The target was a DUF2524 domain-containing protein from an unclassified Bacillus.

Target sequence: MATRQSIEDYIHRCQEAIEFAQDQYNHTARQEHYNAEGYTQALQTLEDAYNEMAVLAMSANSQQRERLNRMRLQLQQVQNDLILQRY

Starting nanobody, numbered sequentially along the chain: QVQLVESGGGLVQAGASLRLSCAASGSLLNNPNSAIGWYRQAPGKQRELVAAISASGGYTNYADSVKGRFTISRDRAKNMVYLQMNSLKPEDTAVYYCNFQLITPGGILSSWGQGTQVTVSS

In silico complex, binder last:
């Protein structure tokens, strides 16, 4: 079900999603203009990553699940940063 | 807590179709870190994943042995998950279980249904 290539492809897409979200966070933190569309896109992309991860985890072996869990922690950190920055 | 109830199993001849239903309930169902899957277990074998679907319905996955024959789907409004099983083979004979999984910081939480028997005669 989950292949080594499918996990690698997923991890790569998550890294891209994290980089995009970090860019939105850094833009706001430097007192640059707040971009509501970019924030919304970043949060939606992170939610999509959670949905895909849940399906991949069902067919993952223990090593792959550890990789997915490490990615989940990174996704969660960036998601929390974006949410809390607005308050 | 998630409760799962399967239905739709039975005895059929090879080549026939069956549709399994999984009724899900509980407060955790809408978490994007969750998925529902169908597993099966034949006598003397380990339980294996057959198909899985994400909370949104946007992501699915299938065991190689069922690709092209089985389709997982869900009705989010009714909290139902379905497994359409076409072109059934004797090797598909097993108890089929609906499973809910949620990824948490502490690991994967899992809830299982009671199972429904599918028997395919040659």
């Amino acid at each position: 079900m989950a292949t080594r290539q499918s996990i690698e492809d997923y991890i790569h897409r998550c890294q891209e999603a994290i980089e995009f979200a970090q860019d939105q966070y850094n833009h706001t933190a430097r007192q640059e203009h707040y971009n509501a569309e970019g924030y919304t896109q970043a949060l939606q992309t992170l939610e999509d990553a959670y949905n895909e991860m849940a399906v991949l985890a069902m067919s993952a072996n223990s090593q792959q699940r550890e990789r997915l869990n490490r990615m989940r922690l990174q996704l969660q950190q960036v998601q929390n940063d974006l949410i809390l920055q607005r308050y | 807590q998630v409760q799962l109830v399967e239905s739709g199993g039975g005895l059929v001849q090879a080549g026939a179709s069956l549709r399994l239903s999984c009724a899900a309930s509980g407060s955790l169902l809408n978490n994007p870190n969750s998925a529902i899957g169908w597993y099966r277990q034949a006598p003397g074998k380990q339980r294996e994943l057959v198909a899985a679907i994400s909370a949104s319905g946007g992501y699915t996955n299938y065991a190689d042995s069922v690709k092209g024959r089985f389709t997982i789907s869900r009705d989010r409004a009714k909290n139902m998950v379905y497994l359409q099983m076409n072109s059934l083979k004797p090797e598909d004979t097993a108890v089929y279980y609906c499973n809910f999984q949620l990824i948490t910081p502490g690991g994967i939480l899992s809830s299982w249904g009671q199972g429904t028997q599918v028997t395919v005669s040659s």

All structures and binding changes described here were computed predictions, not experimental observations.

## Variant 1: P32L/S56N/I108T

Predicted binding strength for P32L/S56N/I108T was about level with the starting design, which remained the working design. In CDR1, L32 stayed against target E47 but lost the backbone hydrogen bond to target N51. In CDR2, N56 exchanged one hydrogen bond to N51 for packing, while T108 in CDR3 gained one to target R65. These effects may have cancelled.

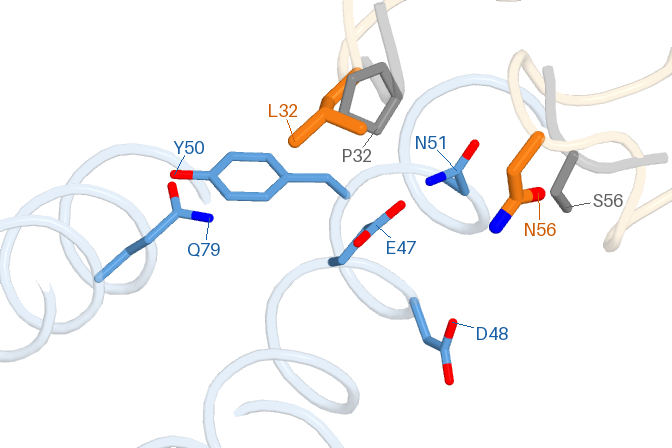
P32L and S56N near target E47, Y50 and N51, with old side chains gray, new ones orange and target residues blue. In every panel, a dashed line is a polar contact in that particular model; the text goes by what most predictions agree on, which may be fewer bonds.

## Variant 2: A35V/Y59H/P105D

A35V/Y59H/P105D was a large downgrade to predicted binding and gave no reliable pose. Beforehand, A35 in CDR1 had nestled against target A54, V55 and M58, Y59 in CDR2 had covered target N51 and E52, and P105 in CDR3 had grazed target R72. Valine may have crowded a snug site, but no edit was isolated.

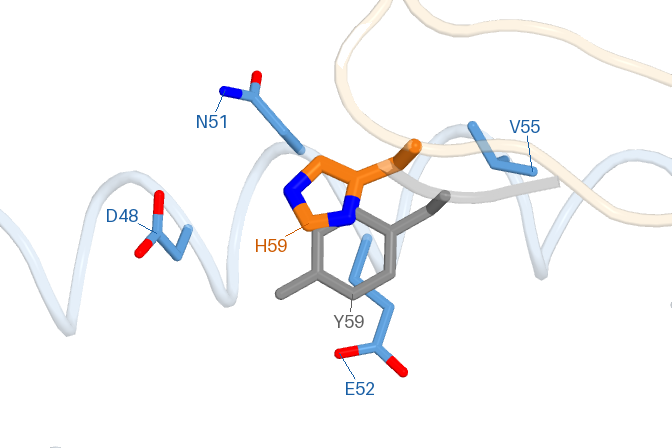
Y59H beside target D48, N51, E52 and V55.

## Variant 3: N61G

With N61G in place, predicted binding rose, and this became the working design. N61 in CDR2 had rested on target M1, which glycine scarcely reached. Binder I103 gained packing against target A57, while binder Y39 lost its hydrogen bond to the target M58 backbone. Removing the side chain may have let the binder settle differently.

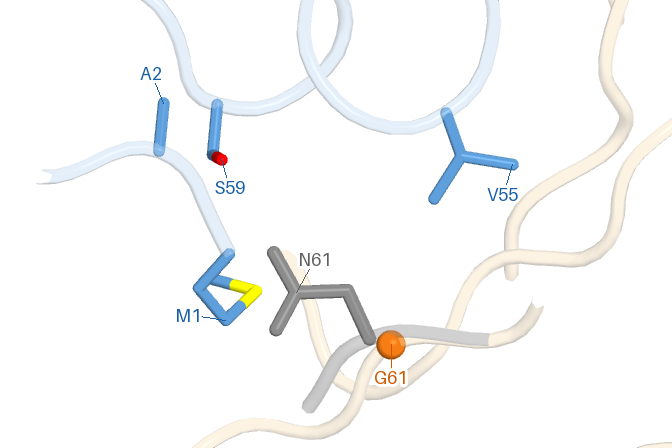
N61G near target M1, V55 and S59.

## Variant 4: A52K

Modelled binding strength for A52K was far lower than for the working design. A52 in CDR2 had lightly touched target V55 and M58, and the variant could not be placed with confidence. Burying a charge beside these hydrophobic residues was a likely cost.

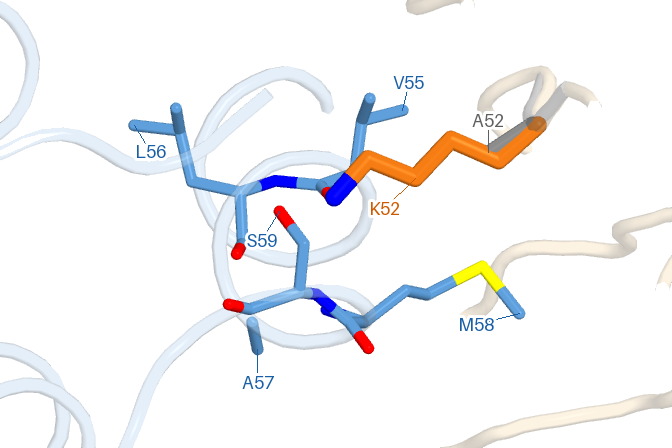
A52K laid onto the earlier pose, near target V55 and M58.

## Variant 5: Q101T

Q101T amounted to a predicted downgrade. Both side chains at this CDR3 position lay against target M58, and binder Y39 gained contact with it too, so the contacts did not explain the loss. The shorter, branched threonine may have fitted the methionine less well.

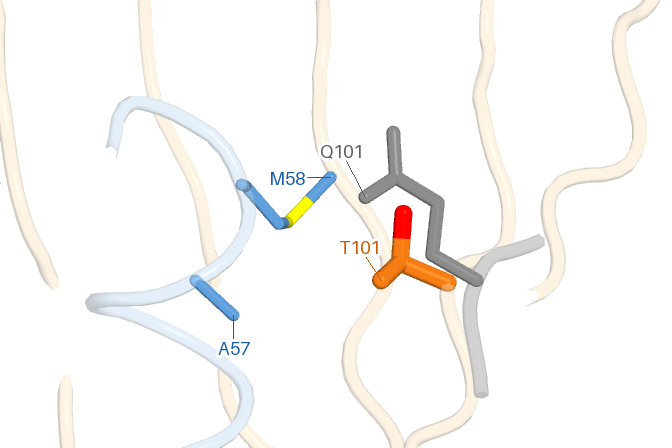
Q101T beside target A57 and M58.

## Variant 6: P32N/I53W/A55H

With P32N/I53W/A55H, predicted binding fell sharply, and no dependable pose emerged. Binder P32 and A55 had both hydrogen-bonded to target N51 through their backbones, while binder I53 had brushed target V55. Bulkier CDR2 residues may have disturbed this arrangement, though the effects were inseparable.

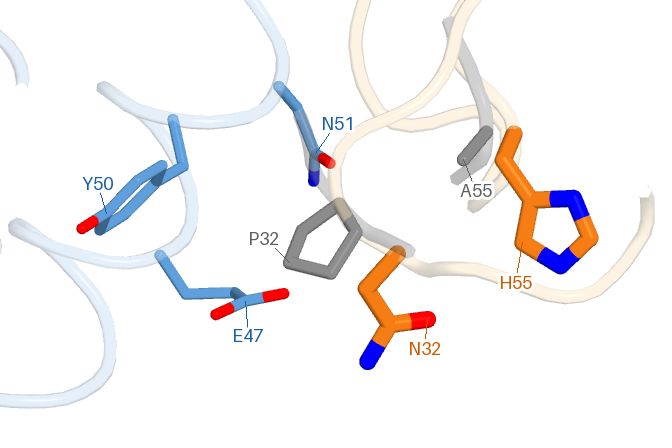
P32N and A55H near target E47, Y50 and N51.

## Variant 7: Y59R

Computed binding strength for Y59R was far below that of the working design, with the pose left uncertain. The tyrosine had lain across target D48, N51 and E52. Despite the nearby acids, a flexible positive side chain apparently could not replace the flat ring.

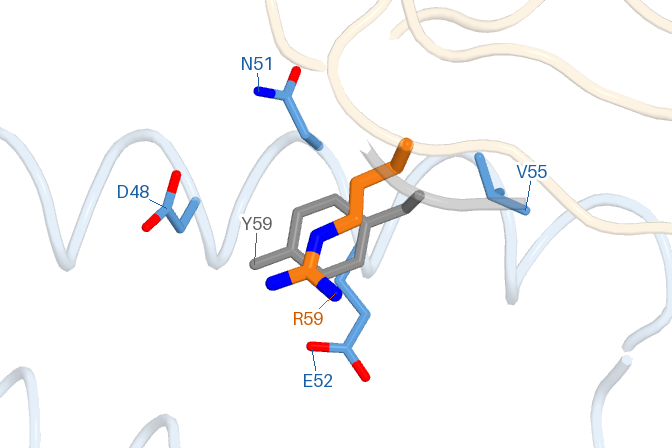
Y59R beside target D48, N51 and E52.

## Variant 8: Y59E

Y59E registered as a large downgrade in the model and yielded no trustworthy pose. Glutamate may have been repelled by target D48 and E52, but since both charges fared badly, loss of aromatic packing was the simpler inference.

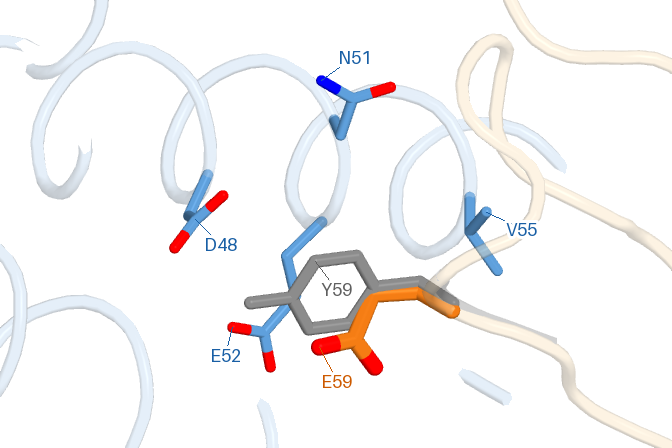
Y59E laid onto the earlier pose, beside target D48, N51 and E52.

## Variant 9: T104R

With T104R in place, predicted binding stayed about level, and the edit was not kept. Both residues at this CDR3 position only skimmed target N69 and R72, consistent with a peripheral site.

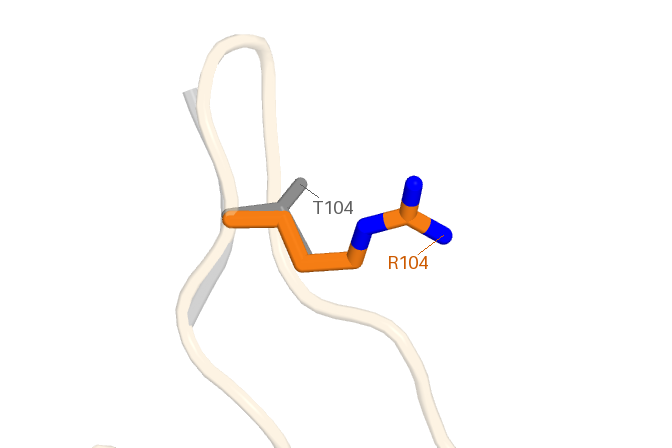
T104R, with no target residue close enough to be drawn.

## Variant 10: N33I/S34V/G61V

Predicted binding strength for N33I/S34V/G61V was much lower than for the working design. In CDR1, N33 had leaned on target Y50 and S34 had grazed target A54, while binder G61 had just reached target M1 and V55. Beta-branched residues may have strained the loops, but without a reliable pose the cause was unresolved.

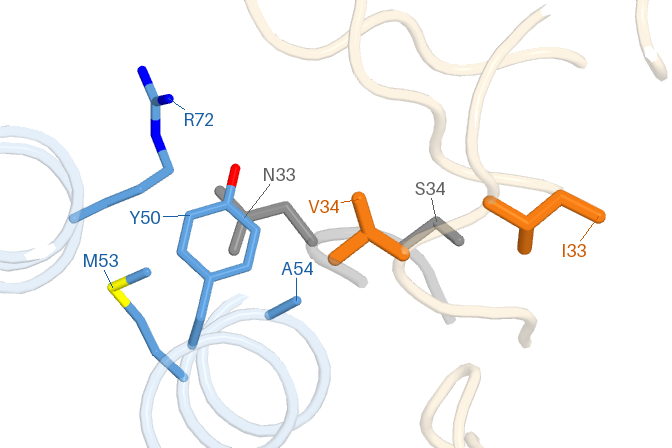
N33I and S34V near target Y50, A54 and R72.

## Variant 11: I53Y

I53Y was a severe downgrade to computed binding, leaving no well-defined pose. The isoleucine's marginal contact with target V55 did not explain so large a loss. It may instead have supported CDR2 in a way that a large aromatic residue could not.

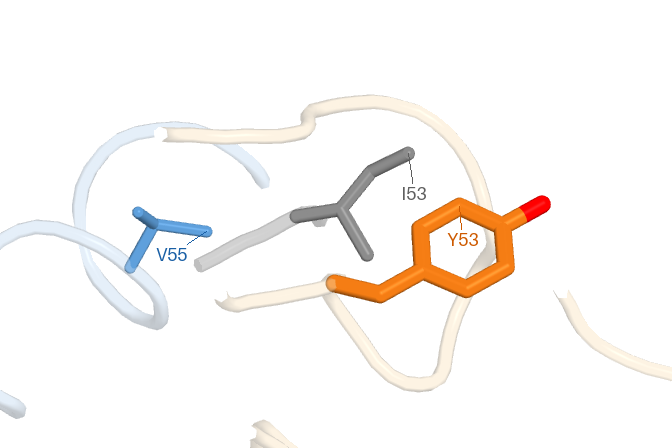
I53Y near target V55.

## Variant 12: S54L/Y59L/I108V

With S54L/Y59L/I108V, modelled binding dropped steeply, and the binder's placement became uncertain. Binder S54 had sat against target N51, and binder I108 against target R65. Losing the binder's Y59 ring was a plausible cause, given the single edits there, but the other changes may have contributed.

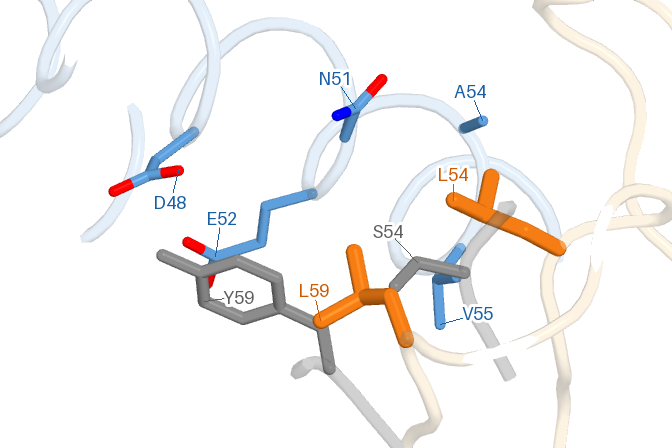
S54L and Y59L near target D48, N51 and E52.

## Variant 13: S56N

Predicted binding strength for S56N was higher than for the working design, and the edit was carried forward. Asparagine kept the backbone hydrogen bond to target N51 and replaced serine's other hydrogen bond with packing, perhaps filling the space better. This benefit had not shown in variant 1, which included other edits and lacked N61G.

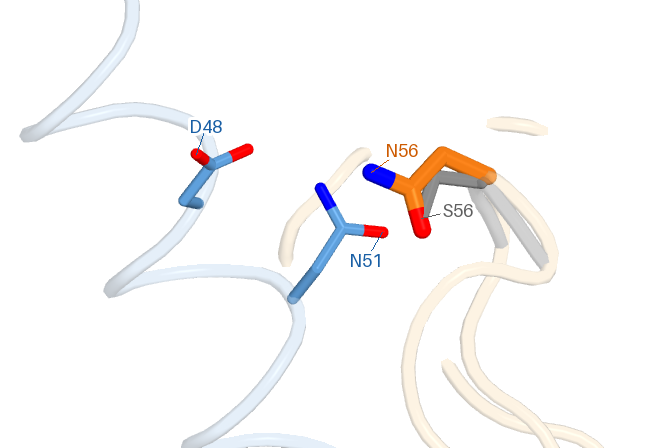
S56N beside target D48 and N51.

## Variant 14: P32N/G37A/Y59R

P32N/G37A/Y59R was a major predicted downgrade, with no credible pose. Binder P32 had engaged target E47 and N51, and G37 in CDR1 had been in faint contact with target M58. Y59R alone had already caused a comparable loss, so little could be inferred about its companions.

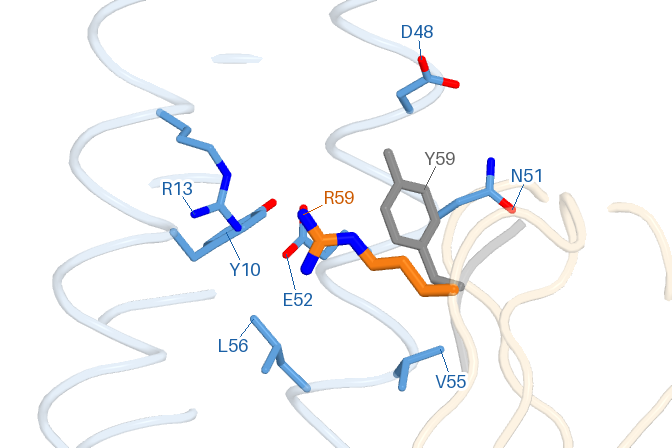
Y59R laid onto the earlier pose, near target D48, N51, E52 and V55.

## Variant 15: A52S/G61W/Q101I

With A52S/G61W/Q101I in place, predicted binding fell. Binder S52 remained marginal, W61 reached target S59, and I101 stayed against target M58. Binder Y59 and N99 gained packing with target V55 and M58, respectively, but framework L49 lost target M1. That loss or the replacement of Q101 may have outweighed the gains.

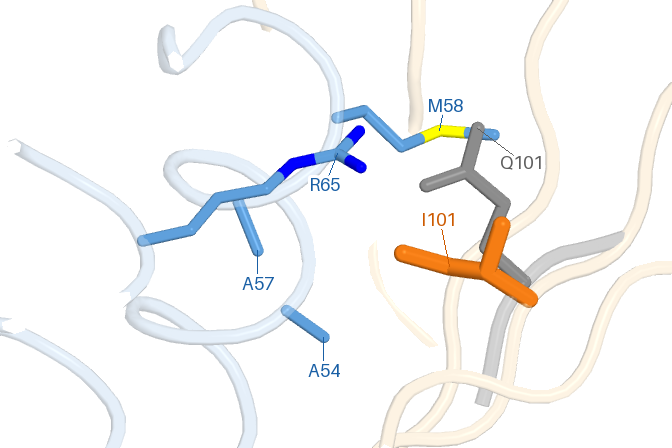
Q101I near target A54, A57 and M58.

## Variant 16: N33L/G58K/Y59F

Computed binding strength for N33L/G58K/Y59F exceeded that of the working design, which it replaced. Binder L33 kept contact with target Y50 and extended to target R72. In CDR2, G58 had made no steady contact, whereas K58 formed a salt bridge with target D48, and F59 preserved the ring's packing across target D48, N51 and E52.

Binder N56 also gained a hydrogen bond to target D48, and framework Y39 met target M58. Placing a positive charge beside an intact ring probably suited this acidic patch, although no single edit could be credited.

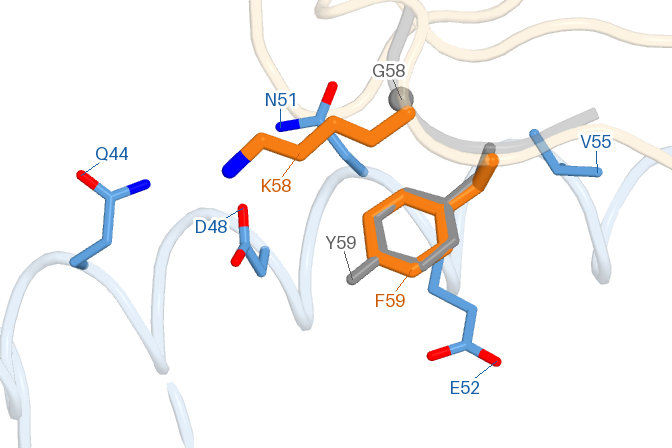
G58K and Y59F near target Q44, D48, N51 and E52.

## Variant 17: A52M/F59Y/I103Y

A52M/F59Y/I103Y counted as a downgrade to predicted binding. Binder M52 pressed against target M1, V55 and M58, and Y59 kept phenylalanine's partners. In CDR3, Y103 retained target M53 and A57, added target L68 and N69, and hydrogen-bonded to the target backbone at R65 and N69. Although binder Y39 lost target M58, contacts mostly increased and did not explain the decline.

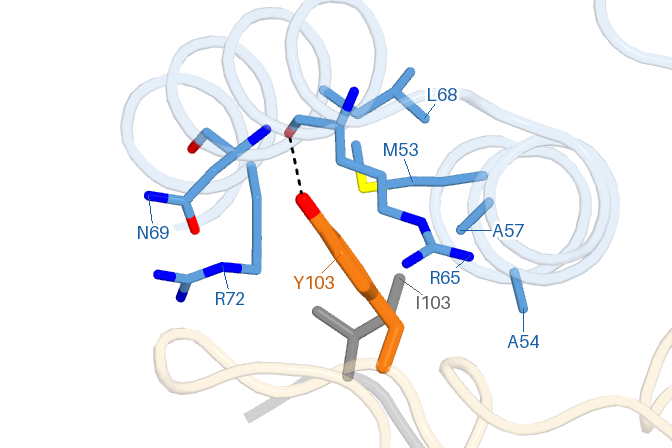
I103Y among target M53, A57, R65, L68 and N69.

## Variant 18: I36R

With I36R, modelled binding was essentially unchanged, and the working design was retained. Either residue at this CDR1 position hardly touched target M58, suggesting a side chain directed away from the interface. Binder A52 gained packing against that methionine without evident benefit.

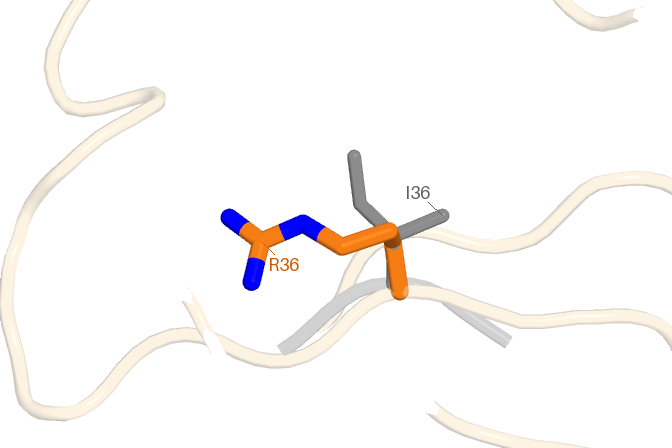
I36R, with no target residue near enough to be shown.

## Variant 19: P32A

Predicted binding strength for P32A was roughly level with the working design, and the edit was not adopted. Alanine preserved both the packing against target Y50 and the backbone hydrogen bond with target N51, so the proline ring appeared dispensable.

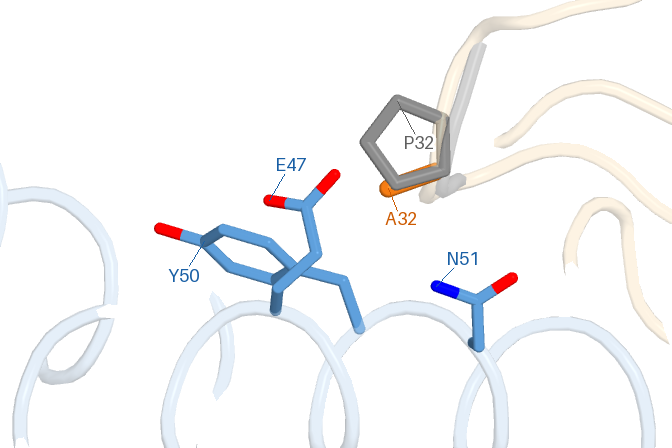
P32A beside target E47, Y50 and N51.

## Final design

The best design was variant 16, carrying N33L/S56N/G58K/Y59F/N61G relative to the start. Its predicted binding was far stronger than the starting design's, and its interface was modelled with confidence.

Final sequence: QVQLVESGGGLVQAGASLRLSCAASGSLLNNPLSAIGWYRQAPGKQRELVAAISANGKFTGYADSVKGRFTISRDRAKNMVYLQMNSLKPEDTAVYYCNFQLITPGGILSSWGQGTQVTVSS

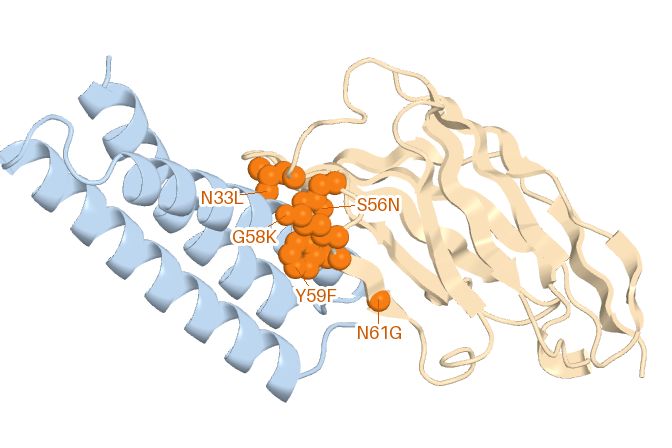
The final complex, with the target pale blue, the binder pale orange and side chains that differ from the start as orange spheres.

## What the predictions favored

At the helical patch of target D48, N51 and E52, the predictions favored phenylalanine or tyrosine at binder position 59, asparagine at 56 and, as part of a combined change, lysine at 58. Backbone hydrogen bonds from binder positions 32 and 55 held target N51, with proline or alanine serving at 32.

Around target A54, V55 and M58, the favored binder kept a small A35 alongside Y39, L49 and Q101, with glycine nearby at 61. Aliphatic side chains extended the interface, with binder L33 against target Y50 and R72, and binder I103 against target M53 and A57.

Single edits argued against a charge at binder position 59, lysine at 52, tyrosine at 53 and threonine at 101. Arginine at the marginal positions 36 and 104 brought no gain, and combinations with bulkier residues at 52, 61 or 103 added contacts yet weakened predicted binding.